Side-chain edits in an antibody Fv modelled against HlyU

The target was the transcriptional activator HlyU from Alphaproteobacteria, with the sequence: MAGFFSNLFGGGNKDGRPAPAETVEYNGYHITPEPLADGGQFRIAALIECDVGGERKSHQLIRADVLSDYDAAVEASLSKARQAIDQQGTALFD

The starting Fv, numbered sequentially along each of VH and VL, was: VH: QVQLVQSGAEVKKPGASVKVSCKASGYPFTRLLINWVRQAPRQGLEWMGMIFANKGDTRYAQKFKDRVTMTRDTSTSTVYMELSSLRSEDTAVYYCARRRYTSSGKLAGYWGQGTLVTVSS VL: DIVMTQTPLSLSVTPGQPASISCRSSESLVDSYGYTALYWYLHKPGQPPQLLIYLVSKRASGVPDRFSGSGSGTDFTLKISRVEAEDVGVYYCMQSVQDPHTFGGGTKVEIK

The predicted pose of the binder on its target:
């Protein structure tokens, strides 16, 4: 069983932080695609996180776009998150 | 590790209802989207609907919408599919299934072991 | 409902030879964002179905690279570059661009 519980550290200790099961790493950022159920469709959304200056920063990306297929919405959420990272870098967290 | 464990086989009479459970483990329940798919003997696969465990939102195939109800119990990490007004053509193996992105960015598929529901008079 | 038509209905293959399965949909499977919601599953005897390919051409986790998917619009293909004994079963394409999600009728792959 498991002493799998990764420690969660509020102080930014990377080694103890649990990895979310659906988080994808991209260029030092952690992207958690989480499309939002909305009227029978899924709205493009993702949580973008990165350690900046020893502090964990986060940005909630939410788009107006909706799709009926959940896995397509996840792929779109990842794509849009990667684009935002490529265009803005850590300025996402300003 | 994600696992989906379903309730055991059931024998029902026409007109009855059946409620199949699907217990999820190894991941936060509220992020689960569970599809229900069945396969009648010597037939292909048929999608019945899905439930997003977060808020309990559902989508049902039109064929089943008047007879199917999908619910969840967040305290036990379990989703349910209930099919009412059973007929002999509802005899099938019923599966719960989900797809989930792994940390490598690839999709993984997870299926319950299946639940045989036999409807006989 | 979107009808998914698979050909052939069955396929008998000598081990090590390639196999190709066609899936045609009655409507385009391209969504408003440009993604194509087309999936391939394998249903082996005595096991639940397993995901092979998602969004036309992406291999699911753990799926060997001898499996590949291709196609666009309404015409899709699953290829197995070298069929192995463990590949025996019924292959299904599936669309989820519209409700109800619909499966093809299946293609049974056997070893000669």
């Amino acid at each position: 069983m498991a002493g799998f519980f990764s420690n969660l550290f509020g102080g930014g200790n990377k080694d103890g932080r649990p990895a979310p099961a659906e988080t994808v790493e991209y260029n030092g950022y952690h992207i958690t695609p989480e499309p939002l159920a909305d009227g029978g469709q899924f709205r493009i959304a993702a949580l973008i996180e990165c350690d900046v200056g020893g502090e964990r920063k986060s940005h909630q990306l939410i788009r107006a776009d909706v799709l009926s297929d959940y896995d397509a919405a996840v792929e779109a959420s990842l794509s849009k998150a990667r684009q935002a990272i490529d265009q803005q870098g850590t300025a996402l967290f300003d | 590790q994600v696992q989906l464990v379903q309730s055991g086989a059931e024998v029902k009479k026409p007109g009855a209802s059946v409620k199949v459970s699907c217990k999820a483990s190894g991941y936060p329940f509220t992020r689960l989207l569970i599809n229900w798919v069945r396969q009648a003997p010597r037939q292909g696969l048929e999608w019945m609907g899905m439930i997003f465990a977060n808020k309990g939102d559902t989508r049902y195939a039109q064929k089943f919408k008047d007879r199917v109800t999908m619910t969840r119990d967040t305290s036990t990490s379990t989703v349910y599919m209930e099919l009412s007004s059973l007929r002999s053509e509802d005899t099938a193996v019923y599966y719960c299934a989900r797809r989930r992105y792994t940390s490598s960015g690839k999709l993984a598929g997870y299926w319950g072991q299946g639940t045989l529901v036999t409807v006989s008079s | 409902d979107i009808v998914m038509t698979q050909t052939p209905l069955s396929l008998s293959v000598t081990p090590g030879q390639p196999a190709s399965i066609s899936c045609r949909s009655s409507e385009s499977l391209v969504d408003s964002y440009g993604y194509t919601a087309l999936y391939w599953y394998l249903h082996k005897p005595g096991q639940p179905p397993q995901l092979l390919i998602y969004l036309v051409s992406k291999r699911a986790s753990g799926v060997p690279d001898r499996f590949s998917g291709s196609g666009s619009g309404t015409d899709f293909t699953l290829k197995i570059s070298r069929v192995e004994a463990e590949d025996v079963g019924v292959y299904y394409c599936m669309q989820s661009v519209q409700d109800p999600h619909t499966f093809g009728g299946g293609t049974k792959v056997e070893i000669k």

All structures and effects on binding described here came from computational prediction, and none was measured in the laboratory.

The first mutant changed VH tyrosine 101, in CDR-H3, to asparagine. The tyrosine had rested against the target's helical Val74, Glu75 and Leu78, hydrogen bonding to Glu75. Introduced into the starting design, which served as the first reference, the edit preserved predicted binding and was not retained. In a shifted pose, Asn101 met target Pro33 and Val74 and bonded to the Glu22 backbone, while VH Ser103 bonded to target Ala21. These gains may have balanced the lost helix contacts.

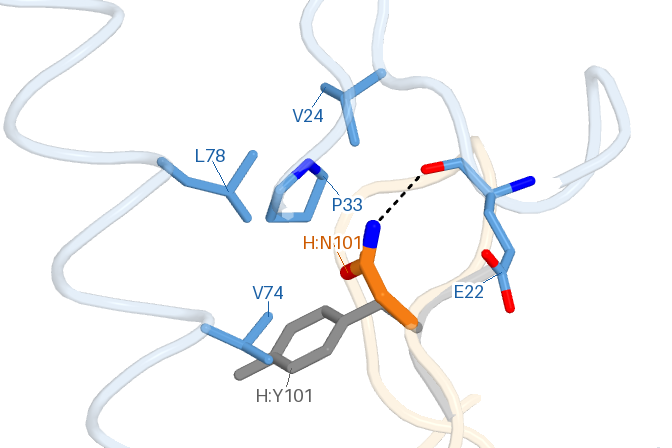
VH tyrosine 101 (gray, overlaid on the new pose) to asparagine (orange), with target Glu22, Pro33, Val74 and Leu78 in blue. Throughout, dashed lines are the polar contacts of just the one model drawn; some don't hold up in repeat predictions, and the text doesn't count them.

VH arginine 99, a CDR-H3 residue that formed a salt bridge with target Asp71, was changed to histidine. Predicted binding moved upward, and this mutant became the reference. His99 lay against Asp71 and hydrogen bonded to it, although VL Val97 lost its backbone bond to target Ser68. A compact polar ring perhaps fitted beside this aspartate better than a long charged chain.

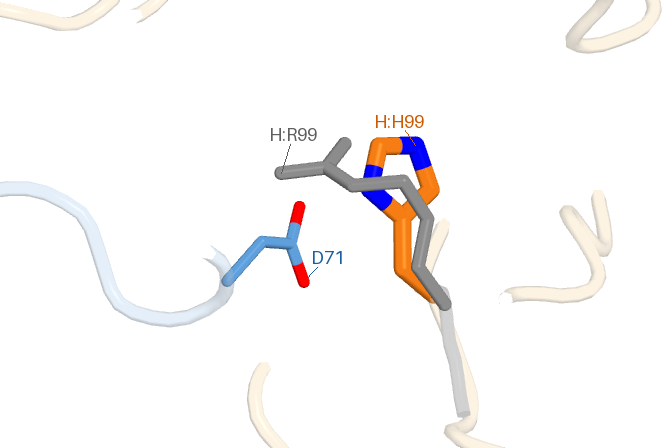
VH arginine 99 to histidine, beside target Asp71.

The next mutant combined VH arginine 31 to asparagine in CDR-H1 with VL tyrosine 33 to leucine in CDR-L1. The arginine had paired with target Glu34, while the tyrosine had contacted target Ile44, Leu67, Ala76 and Lys80 and hydrogen bonded to Asp65. This form was predicted to grip the target far more tightly and became the reference. Asn31 only grazed target Glu22 and Tyr70, and Leu33 kept Ile44, Asp65 and Leu67. Leucine plausibly suited that partly aliphatic patch, but the gain could not be assigned to either edit alone.

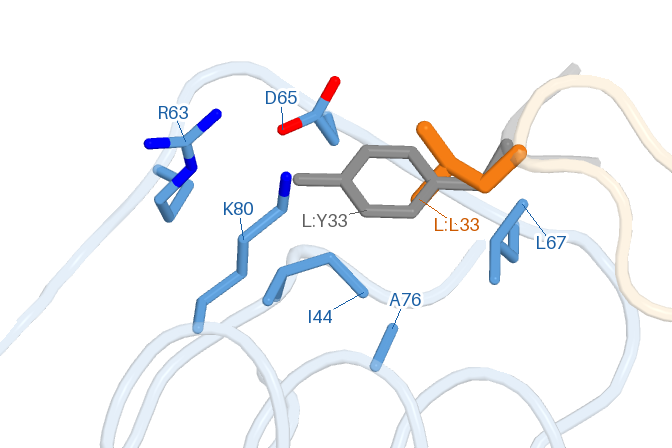
VL tyrosine 33 to leucine, among target Ile44, Asp65, Leu67, Ala76 and Lys80.

VL tyrosine 39 in CDR-L1, which hydrogen bonded to target Asp69 and Asp71, was changed to arginine. The edit left modelled binding about the same, and the reference stood. Arg39 formed salt bridges with both aspartates, but the pose shifted and VH Met50 and Arg59 lost contacts with target Phe42 and Ser68, respectively. The rearrangement may have cancelled any benefit of charge pairing.

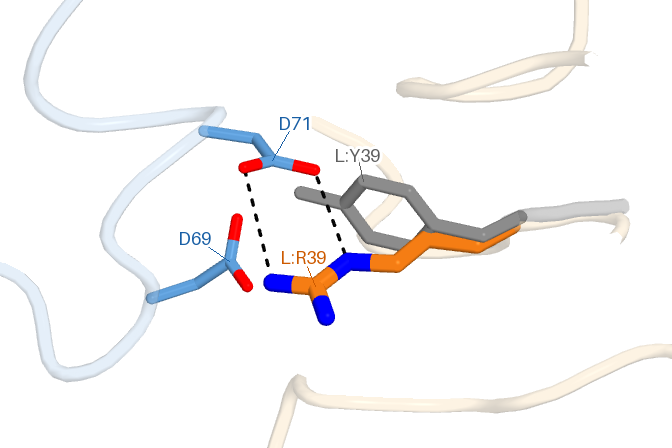
VL tyrosine 39 to arginine, with target Asp69 and Asp71.

In CDR-L3, VL serine 96, a hydrogen bond partner of target Asp69, was changed to lysine. Predicted binding moved in neither direction, and the serine stayed. Lys96 bridged to target Asp69 and Asp71, while VL Tyr39 lost its bond to Asp71, suggesting that the lysine partly displaced an existing partner.

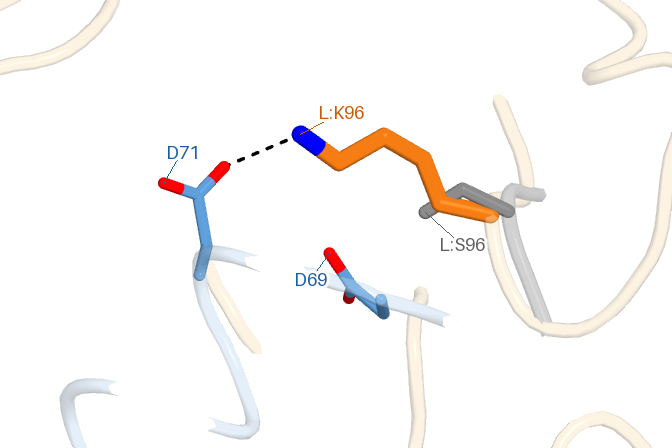
VL serine 96 to lysine, with target Asp69 and Asp71.

Two CDR-L2 edits were made together, VL leucine 55 to histidine and VL lysine 58 to arginine. Both original residues had touched target Glu75, and the leucine also Ala72. This form was expected to hold the target about as tightly as the reference and was set aside. His55 hydrogen bonded to target Asp69, and Arg58 formed a salt bridge with Glu75. Such polar contacts may only have repaid the cost of removing water from the groups involved.

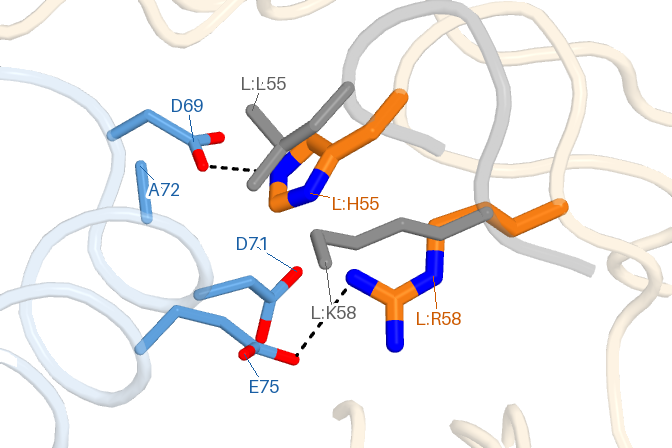
VL leucine 55 to histidine and lysine 58 to arginine, with target Asp69, Asp71, Ala72 and Glu75.

VH phenylalanine 52 in CDR-H2, which lay against target Ala37, Phe42 and Tyr70, was changed to asparagine. Built into the reference, the edit maintained computed binding and was not adopted. Asn52 merely brushed target Ala37, and VH Met50 lost target Phe42. The contacts did not explain why these losses were tolerated.

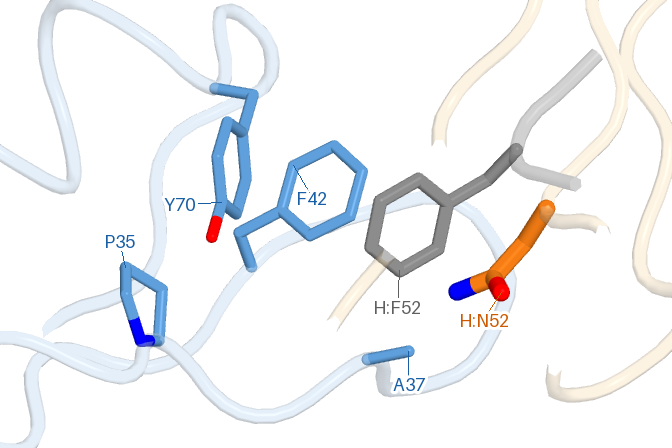
VH phenylalanine 52 to asparagine, near target Ala37, Phe42 and Tyr70.

VH leucine 107 in CDR-H3, which rested on target Asp71, was changed to tyrosine. Predicted binding fell, and the leucine was kept. Tyr107 hydrogen bonded to Asp71 and reached target Val74, but VL Tyr39 lost its packing against target Asp69. The larger ring probably disturbed the residues gathered around the two aspartates.

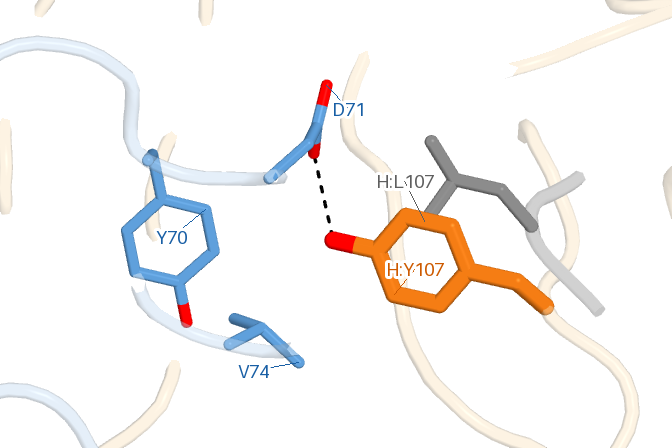
VH leucine 107 to tyrosine, with target Tyr70, Asp71 and Val74.

VL leucine 55, adjoining target Ala72 and Glu75, was next changed to tyrosine. This form was predicted to grip far less tightly and was discarded. Tyr55 bonded to the backbone of target Asp71 and Ala72, yet VL Tyr39 no longer nestled against either aspartate, and VH Phe52 lost target Ala37. Since the smaller histidine had been tolerated, albeit with a second edit, excess bulk seemed the likeliest cause.

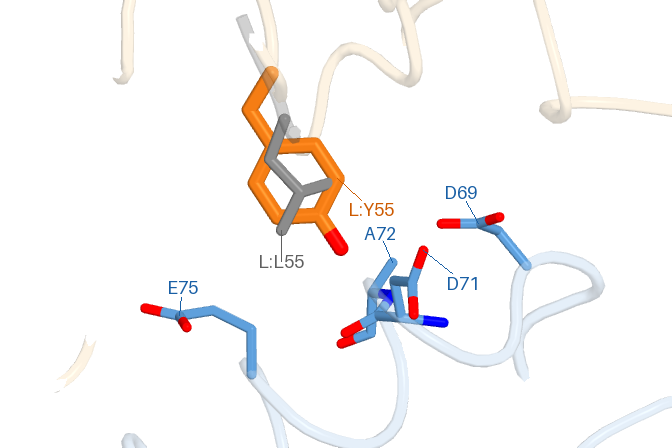
VL leucine 55 to tyrosine, with target Asp69, Asp71, Ala72 and Glu75.

Another mutant changed VL tyrosine 39, the partner of target Asp69 and Asp71, to asparagine. The edit loosened predicted binding, so the reference was retained. Asn39 made no stable contact with the target. Taken with the tolerated arginine, this implied that the position needed a hydrogen bond donor long enough to reach the aspartates.

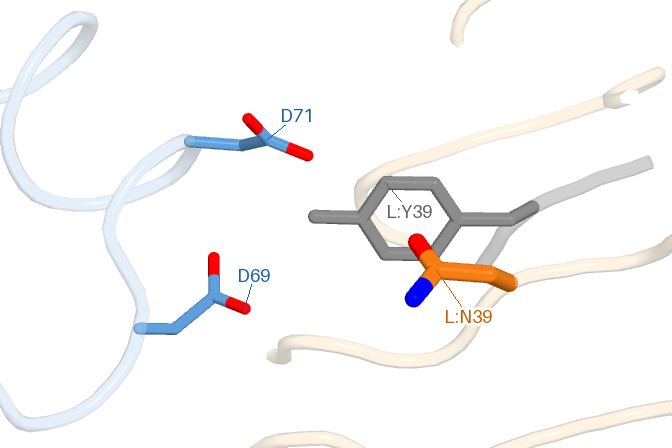
VL tyrosine 39 to asparagine, with target Asp69 and Asp71.

VL leucine 33, seated on target Ile44, Asp65 and Leu67, was changed to tryptophan. Modelled binding dropped sharply, and the leucine remained. Trp33 kept those contacts and extended to target Ala76 and Lys80, much as the original tyrosine had. The site apparently accommodated a large aromatic ring poorly, even though the ring touched more of the target.

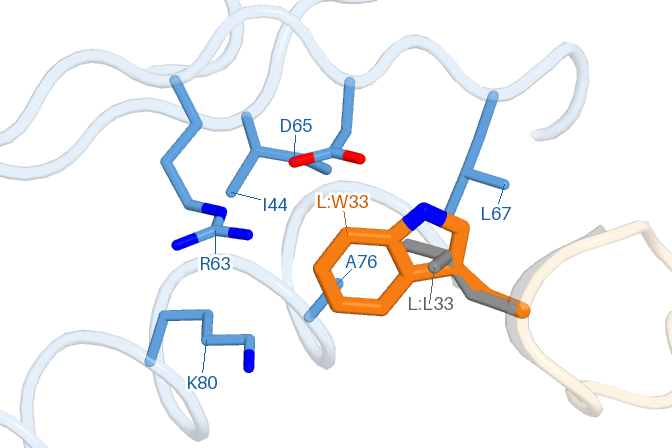
VL leucine 33 to tryptophan, among target Ile44, Asp65, Leu67, Ala76 and Lys80.

VL tyrosine 35 in CDR-L1, which covered Ala72, Glu75 and Ala76 on the target helix, was changed to aspartate. The resulting Fv was predicted to hold the target much more weakly and was not kept. Asp35 scarcely reached those residues. The edit presumably both uncovered the small nonpolar alanines and placed a repulsive charge near Glu75.

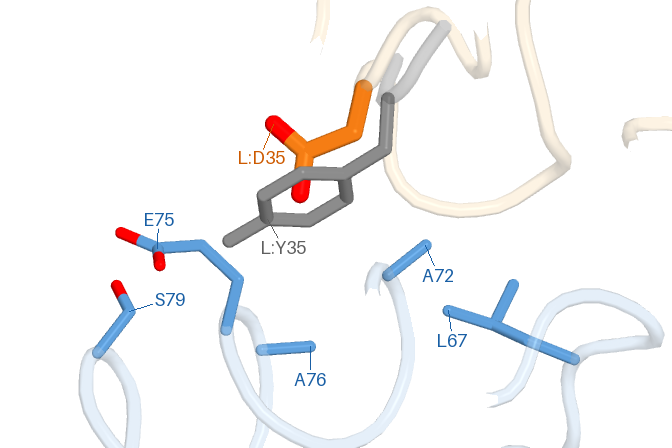
VL tyrosine 35 to aspartate, facing target Ala72, Glu75 and Ala76.

VH aspartate 57 to methionine, in CDR-H2, was paired with VL tyrosine 54 to asparagine, in the framework. The original residues had only skimmed target Ala37 and Glu75, respectively. Together the edits preserved predicted binding, and neither was carried forward. Met57 settled against target Ala37, Gly40 and Phe42, whereas Asn54 had no lasting contact. Either the added packing was worth little or the two edits offset each other.

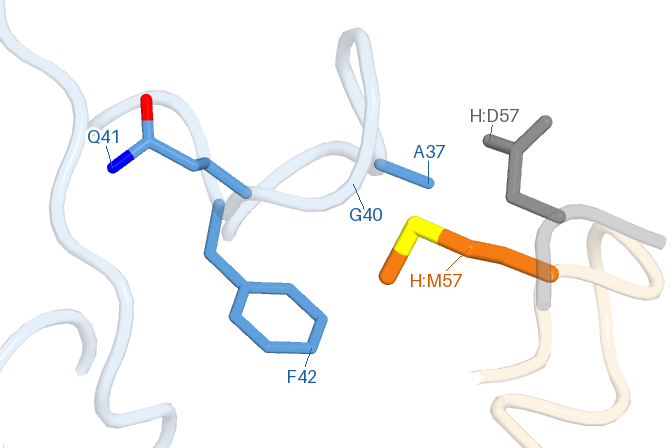
VH aspartate 57 to methionine, near target Ala37, Gly40 and Phe42.

VH phenylalanine 52 to leucine was combined with VL alanine 37 to lysine, in CDR-L1. The phenylalanine had contacted target Ala37, Phe42 and Tyr70, and the VL alanine had touched target Asp69. Predicted binding declined steeply, and the reference stood. The complex could not be modelled reliably, so the new contacts were unknown. The earlier tolerance of asparagine at VH position 52 cast suspicion on the long lysine, although its effect was not isolated.

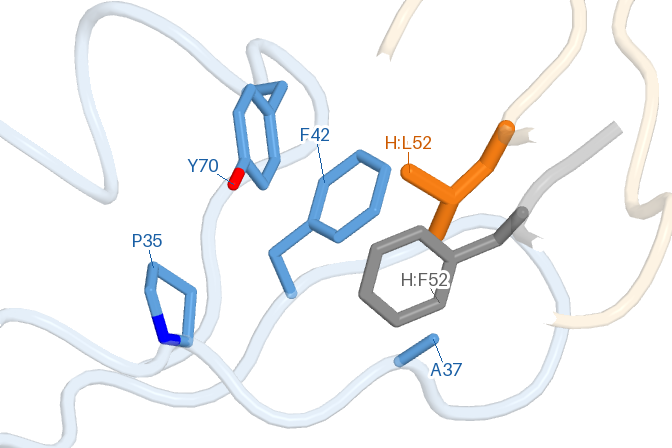
VH phenylalanine 52 to leucine, with target Pro35, Ala37, Phe42 and Tyr70.

VH arginine 100 in CDR-H3, which leaned on target Glu22, was changed to proline. This form had about the same computed grip as the reference and did not replace it. Pro100 met target Pro20, VH Pro28 picked up Glu22, and VH Tyr101 formed a backbone bond with target Ala21. This target loop seemed to allow alternative contacts of similar value.

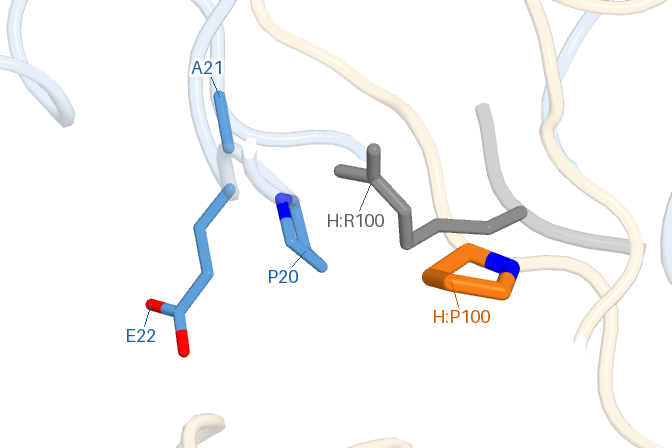
VH arginine 100 to proline, beside target Pro20, Ala21 and Glu22.

VH arginine 98 to asparagine, in CDR-H3, was introduced with VL leucine 33 to asparagine. The arginine had made marginal contact with target Glu22, and the leucine had covered target Ile44, Asp65 and Leu67. The pair weakened predicted binding and was dropped. Asn98 had no consistent target partner, while Asn33 bonded to Asp65 and kept Leu67 but lost Ile44. Reduced nonpolar packing was a plausible cause, as was the removal of a positive charge near Glu22.

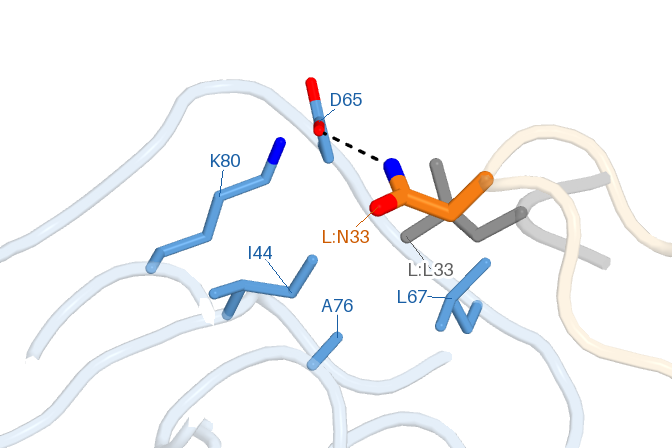
VL leucine 33 to asparagine, with target Ile44, Asp65 and Leu67.

VH tyrosine 101, which in the reference now lay against target Val24, Val74 and Leu78, was changed to leucine. Predicted binding rose, making this mutant the reference. Leu101 fitted among target Glu22, Val24, Pro33 and Leu78 and bonded to Glu22 through its own backbone. Elsewhere, VH Asn31 reached target Glu34, and VL Lys58 formed a salt bridge with target Glu75, although that bridge had also appeared in poorer mutants. As asparagine had brought no gain here, the largely hydrophobic patch probably rewarded a side chain that was both compact and nonpolar.

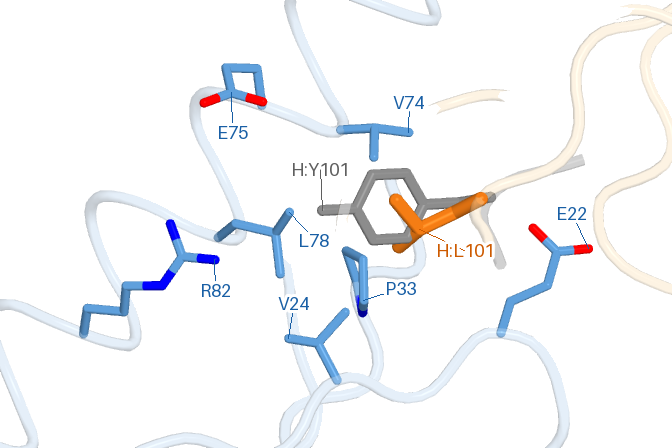
VH tyrosine 101 to leucine, among target Glu22, Val24, Pro33, Val74 and Leu78.

VH arginine 100, still against target Glu22, was changed to lysine. This form was predicted to grip about as tightly, and the arginine stayed. Lys100 made the same contact, which, together with the proline result, suggested that the side chain here mattered little.

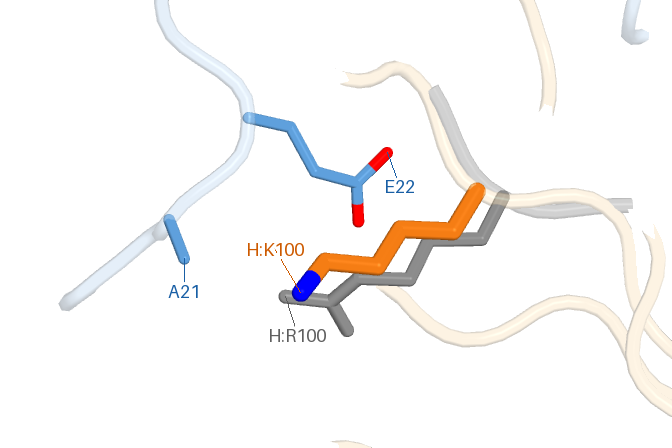
VH arginine 100 to lysine, beside target Ala21 and Glu22.

The best design overall carried VH arginine 31 to asparagine, VH arginine 99 to histidine, VH tyrosine 101 to leucine and VL tyrosine 33 to leucine. Its interface was modelled with confidence, and it was predicted to bind far better than the starting Fv.

Its sequence was: VH: QVQLVQSGAEVKKPGASVKVSCKASGYPFTNLLINWVRQAPRQGLEWMGMIFANKGDTRYAQKFKDRVTMTRDTSTSTVYMELSSLRSEDTAVYYCARHRLTSSGKLAGYWGQGTLVTVSS VL: DIVMTQTPLSLSVTPGQPASISCRSSESLVDSLGYTALYWYLHKPGQPPQLLIYLVSKRASGVPDRFSGSGSGTDFTLKISRVEAEDVGVYYCMQSVQDPHTFGGGTKVEIK

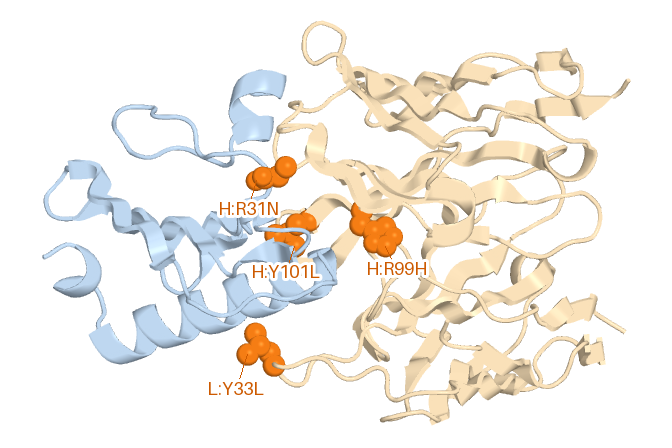
The whole final complex, with HlyU in pale blue, the Fv in pale orange and the side chains that differ from the start as orange spheres.

The predictions favored a binder that met target Asp69 and Asp71 with well-placed hydrogen bond donors, namely VH His99, VL Tyr39 and VL Ser96. Extra positive charge there brought no gain. On either side, they favored medium-sized aliphatic residues, with VH Leu101 on target Val24, Pro33 and Leu78 and VL Leu33 on target Ile44 and Leu67, together with the aromatic VL Tyr35 over the alanines of the target helix. VH position 100 was permissive. The changes to avoid, by these predictions, were large aromatic rings at VL positions 33 and 55 or VH position 107, a short side chain at VL position 39, and an aspartate at VL position 35. Throughout, the fit of a side chain appeared to count for more than the addition of contacts.